# Reshaping a minibinder against an FeS cluster biogenesis protein

A phenylalanine on a helix of our target, an FeS cluster biogenesis domain-containing protein, offers its aromatic ring to a binder. The loops around it carry acidic side chains, cysteines and an arginine.

The target sequence: MLNIKFTDNAVDYLKRREILDKILILITDDGGGKYSIQGGSCSMGAHFSIIWLDKVDPDYPVKIANEQNVKIYTSDFDKTMLGPNMVMDYNAGSLSLSSDEGLLDGSVDIGNGAALLKANKNVQMGINRQC

The starting minibinder, 67 residues long: NIFEILRKIVEKIHIIIFEELMKIVDKIGKNSKKAKRLRRMIRQVLFKIYKKIMRKIEELEEEVKKQ

Co-folded model of the target and the binder:
């Protein structure tokens, strides 16, 4: 079972962003998905984003278990990039995501899902997509 | 369209290969440092291969659209 722990610092940060009670999805942000914040970036490594929504997205049906009552989900594909016993922490101005296997991303982004869907429908791929 | 079918097939193959490799690694030991390091490597290598294949499919789709 996929699981995560949000530290007290991470919970406080999500509360300050007013998304703690929202539906969250944890995604691998490779620049090409409907919720991508990178906007066509040609990244060599994986980046991860927390996307907040007002309702569940059926494309992300995999629940991530946690004891902080955060409603957070992912997909079967993104699950292959995550690891067991994840920890989401907030320190020195950055969200970080790690697992038993090591650090996954030291600077996790947050995005408004509704806004990203609208922006990404009509956005041309950027020049940096062409690495 | 055929490119969407190809993308879905690639995604399914990626997940299948990932799951089979993880079953093999689980036989070495769930919590050993060697097994954790190997799992991390598998995730990274499979993701890089996935990205290369997806980029190639995108390039072919763009070439077809020019016609």

The binder's first helix lies against the target's Phe77 and Thr80. Its second helix runs from target Glu101, past a patch around Ala46 and Met81, to Arg129. All structures here are computer models, and all effects on binding are predicted, not measured. Each mutant is built from and compared with the working design, the best so far.

## What does E11F/R40H/F47Y do?

Predicted binding is reduced. In the starting binder, Glu11 touches target Phe77, Arg40 hydrogen-bonds to the target's Leu103 backbone, and Phe47 rests on the Ala46/Met81 patch. The mutant cannot be placed reliably, so the responsible replacement is unclear.

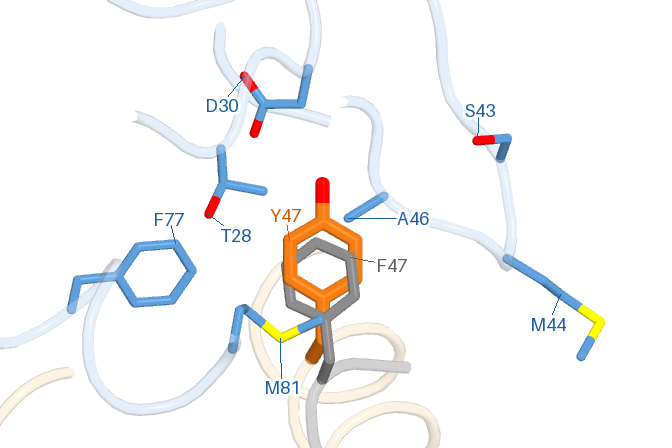
F47Y near target Thr28, Asp30, Ala46 and Met81, with the old side chain gray, the new one orange and target residues blue. The close-ups each come from a single predicted structure, whose polar contacts are dashed; some don't hold up in repeat predictions, and the text doesn't count them.

## How does H14Y/R43L fare?

It is expected to be a far weaker binder, and its position is uncertain. Binder His14 originally hydrogen-bonds to target Thr80, while Arg43 bonds to the target backbone at Thr80 and Leu82 and pairs with Glu101. Leucine cannot make arginine's polar contacts, a plausible cause, though H14Y may contribute.

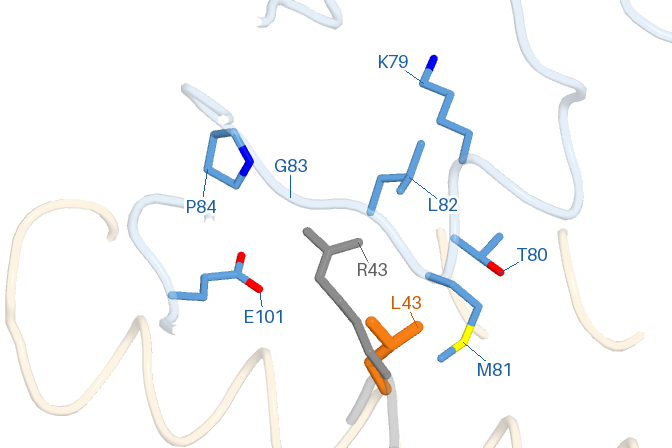
R43L, overlaid on the earlier pose, near target Thr80, Leu82 and Glu101.

## What comes of reversing a charge with E11K?

Predicted binding is essentially unchanged. Lysine lies against target Phe77 as glutamate does, suggesting that this first-helix contact uses the side chain's carbon stem more than its charge.

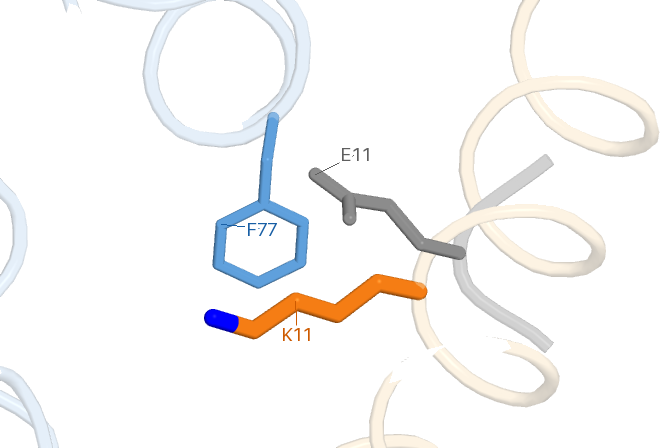
E11K beside target Phe77.

## What about E11P/F47H?

Expected affinity stays about level, so the starting design remains. Proline only grazes target Phe77. Histidine touches less of the target than Phe47 does, but keeps Met81 and adds a hydrogen bond to Asp30, which may compensate.

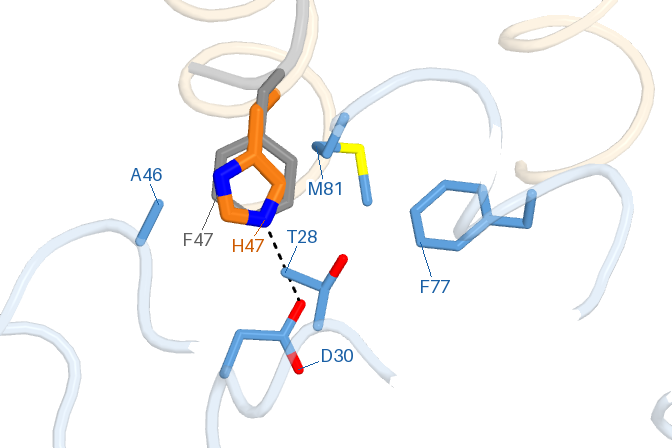
F47H among target Thr28, Asp30, Ala46 and Met81.

## What happens with I17V/E58D?

The pair is predicted to stabilize the complex and enters the working design. Binder position 17 has no lasting target contact before or after. On the second helix, the shorter Asp58 keeps the salt bridge to target Arg129 and also touches Gly126. Binder Met54 now meets Arg129, and Arg43 bonds to the target's Lys79 backbone. A closer fit may explain the gain, though neither replacement is tested alone.

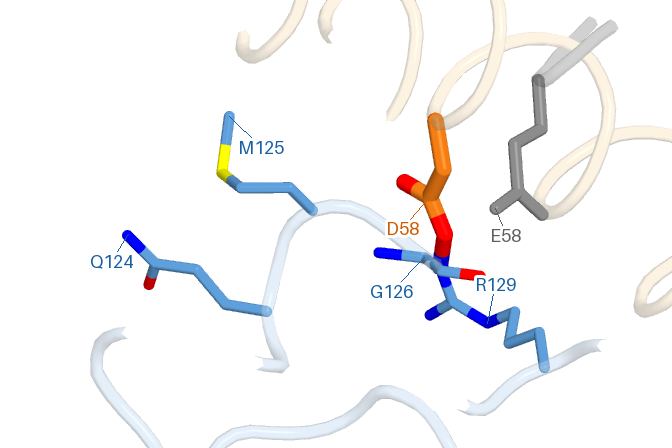
E58D near target Gly126 and Arg129.

## Where does F47S/E59S/E61M lead?

Predicted binding is much weaker, with no dependable model of the complex. Binder Glu59 and Glu61 have no regular target partners, so suspicion falls on position 47, where a small, polar serine cannot cover the surface that phenylalanine does.

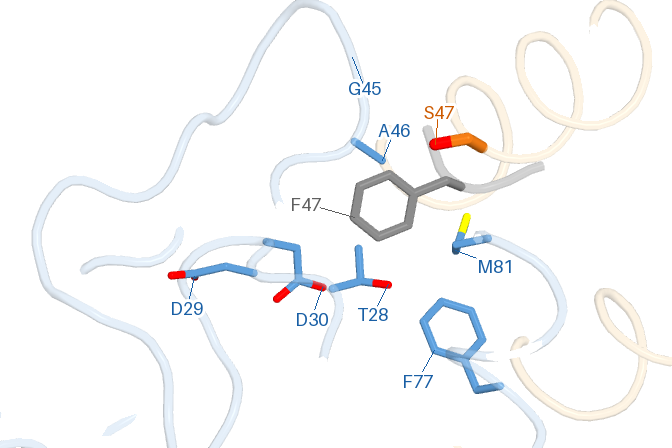
F47S near target Thr28, Ala46 and Met81.

## How does E11V/I15F affect binding?

These first-helix replacements are expected to reduce affinity. Val11 loses touch with target Phe77, while the larger Phe15 keeps the target's Asp76 and Phe77 and reaches Thr80. The recently gained contacts of binder Arg43 and Met54 disappear, perhaps because the helices shift.

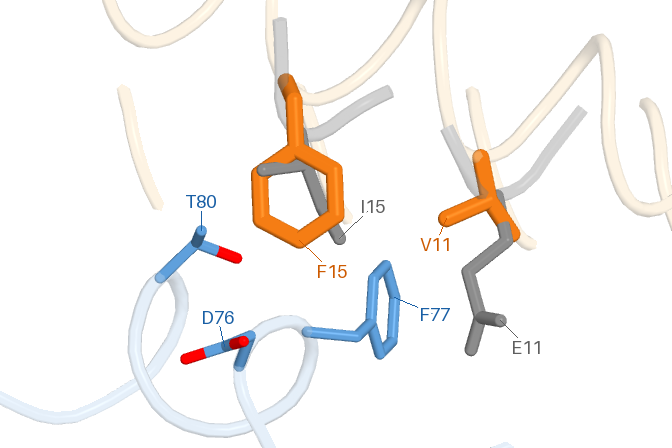
I15F and E11V beside target Asp76, Phe77 and Thr80.

## What does I15A/F47Y/Y50L change?

It is predicted to destabilize the complex greatly. All three original side chains touch target Phe77. Shrinking two and adding a hydroxyl to the third may spoil that packing, but the mutant's placement is too uncertain to tell.

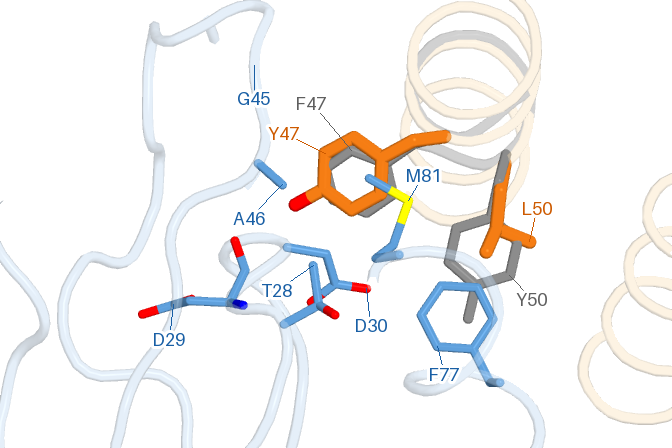
F47Y and Y50L, overlaid on the earlier pose, near target Asp30, Phe77 and Met81.

## What is the effect of K51M?

Predicted binding is improved, and Met51 joins the working design. On the second helix, lysine's hydrogen bond to the target's Ser43 backbone gives way to methionine packing against Asp30, Cys42, Arg129 and Cys131. A flexible, uncharged chain seems to suit these loops.

Nearby, binder Lys48 and Lys52 pick up target Cys42 and Cys131 respectively, and Tyr50 hydrogen-bonds to target Asp30, although Phe47 parts from target Phe77.

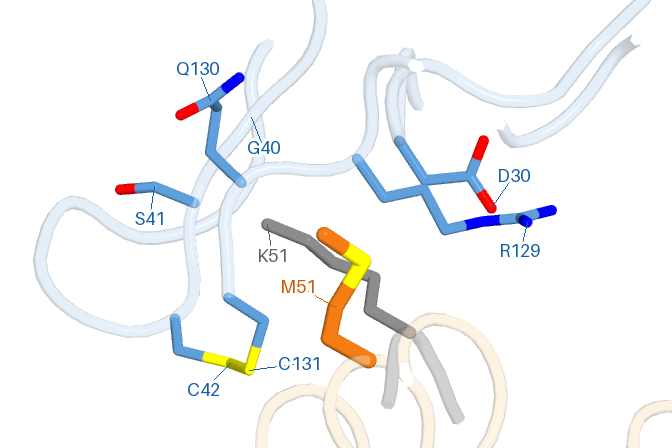
K51M among target Asp30, Cys42, Arg129 and Cys131.

## How does H14I/F18H/K36L turn out?

This mutant is expected to be a stronger binder and becomes the working design. Ile14 gives up target Thr80 and its hydrogen bond but presents a hydrophobic surface to Phe77. Binder His18 stays against Thr80, now joined by Ile15. On the second helix, Leu36 rests on target Asp100, which lysine only brushes.

Other contacts lapse, including that of binder Phe47 with target Asp30, and no single replacement can claim the gain.

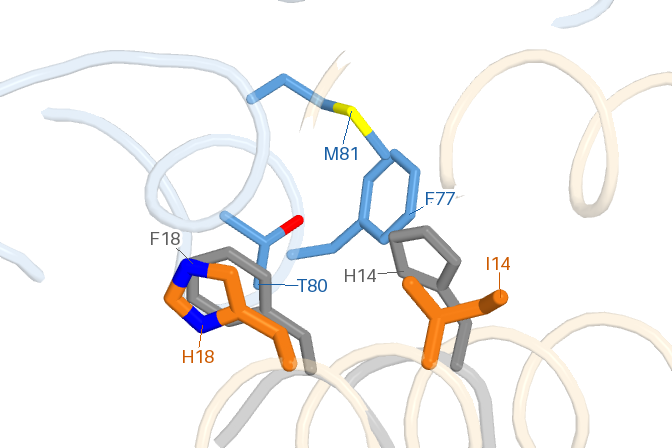
H14I and F18H beside target Phe77, Thr80 and Met81.

## What does F47I do on its own?

Predicted binding is sharply reduced. Isoleucine keeps target Ala46 and Met81 but loses Thr28 and Gly45, and binder Arg43, Lys48 and Met51 also shed contacts. Hydrophobicity alone appears insufficient here: the patch probably needs the reach of a flat ring.

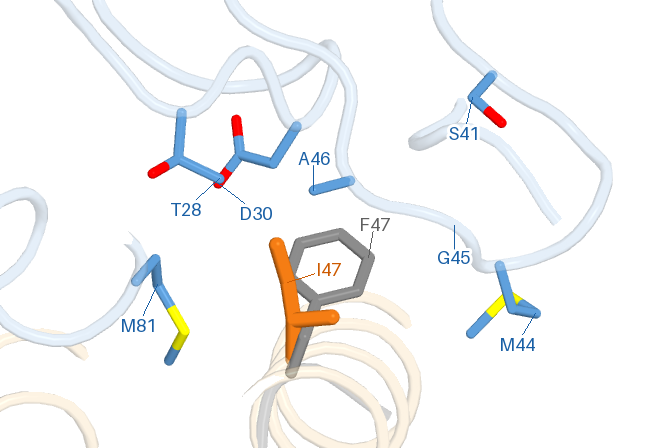
F47I among target Thr28, Gly45, Ala46 and Met81.

## And what of I14V?

Little changes in predicted binding, and Ile14 stays. Valine is a carbon smaller yet still reaches target Phe77, so that carbon seems dispensable.

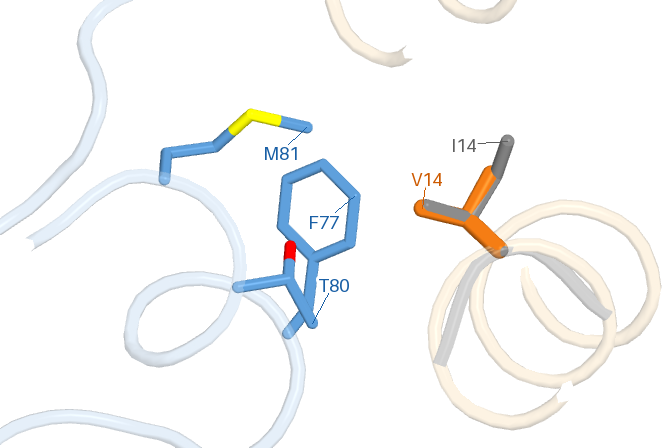
I14V near target Phe77, Thr80 and Met81.

## How does K48R compare?

Affinity is expected to be similar, so the binder keeps Lys48. Both side chains are long and positive, and both lean on target Cys42.

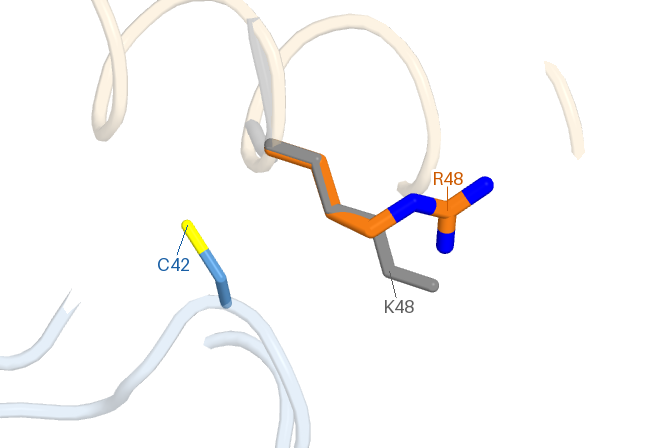
K48R beside target Cys42.

## What follows from L36N?

The complex is predicted to be about as stable, and Leu36 is retained. The polar asparagine touches target Glu101 instead of Asp100, suggesting that this acidic edge does not require a hydrophobic partner.

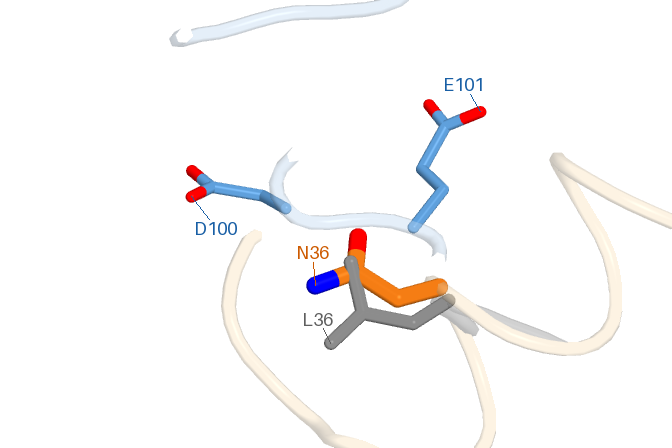
L36N beside target Asp100 and Glu101.

## What happens with R39S/R43N/F47L?

These second-helix replacements are expected to reduce affinity greatly, and no reliable arrangement emerges. They remove positive charges facing target Glu101, shorten the side chain bonding to its Thr80 and Leu82 backbone, and take the ring off its Ala46/Met81 patch. Any of these could matter.

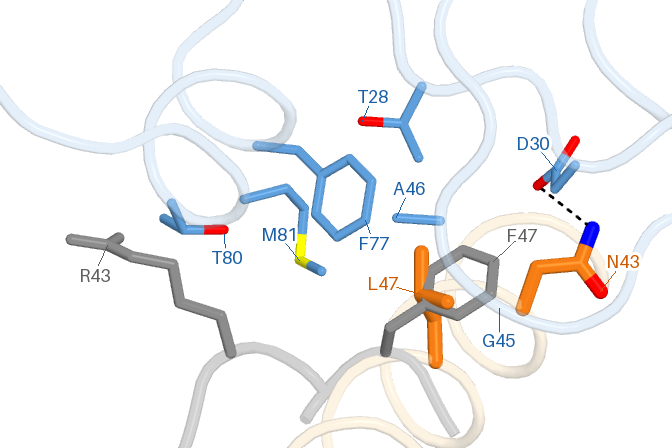
F47L and R43N near target Ala46, Thr80 and Met81.

## How does E11R/F47W/M51R fare?

Predicted binding is far weaker. Trp47 actually touches more of the target and hydrogen-bonds to its Gly45 backbone, so its contacts do not explain the drop. However, Arg11 brings positive charge near target Arg129. Arg51 bonds to the target's Ser41 backbone but abandons Arg129 and Cys131, and binder Lys52 and Arg55 also lose Cys131. Repulsion and lost packing may outweigh the additions.

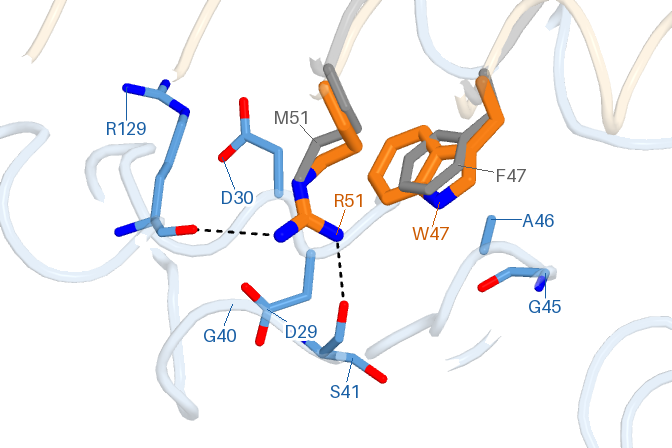
F47W and M51R near target Asp30, Ser41, Gly45 and Arg129.

## What does R39H/K48W/D58N do?

It is predicted to destabilize the complex severely. His39 still touches target Glu101, while Trp48 trades target Cys42 for Met44. The neutral Asn58 loses the salt bridge to target Arg129, and binder Met51 loses that residue too. The missing charge pair is a likely contributor, though the bulky tryptophan may share the blame.

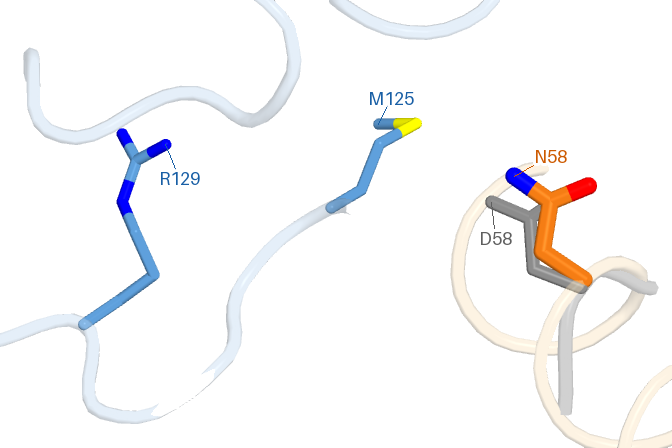
D58N near target Met125 and Arg129.

## The design with H14I/I17V/F18H/K36L/K51M/E58D

The best design overall carries these six replacements. Its interface is modelled with confidence, and it is expected to be a much stronger binder than the start.

Its sequence: NIFEILRKIVEKIIIIVHEELMKIVDKIGKNSKKALRLRRMIRQVLFKIYMKIMRKIDELEEEVKKQ

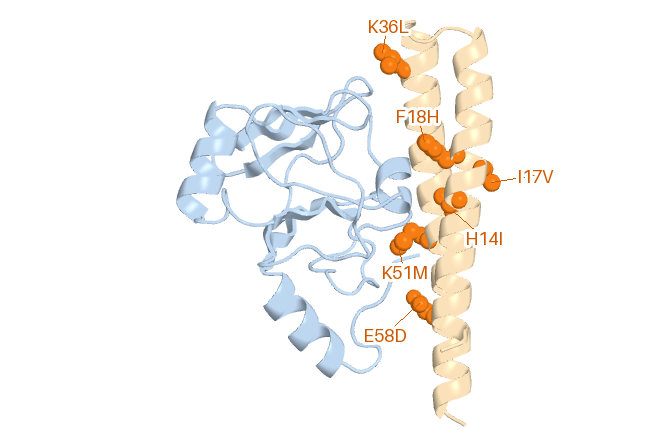
The whole final complex, with the target pale blue, the binder pale orange and side chains that differ from the start as orange spheres.

## What this target wants from a binder

The predictions favor a second helix anchored by Phe47 on the target's Thr28, Gly45, Ala46 and Met81. A modest, flat ring seems best: histidine is tolerated alongside E11P, isoleucine alone is very costly, and every combination containing serine, leucine, tyrosine or tryptophan there loses ground.

Along the same helix, they favor a flexible, uncharged Met51 against target Arg129 and Cys131. They also point to Arg43 for the target's Glu101 and nearby backbone, and an acid at binder position 58 for Arg129, though that evidence comes from combined replacements.

Around target Phe77, the preferred design uses aliphatic side chains at binder positions 14 and 15, together with Tyr50. Positions 11, 36 and 48 each accept the single replacement tried. The changes to avoid are removing or enlarging the ring at 47, stripping the charge from 43 or 58, and crowding target Arg129 with more positive side chains.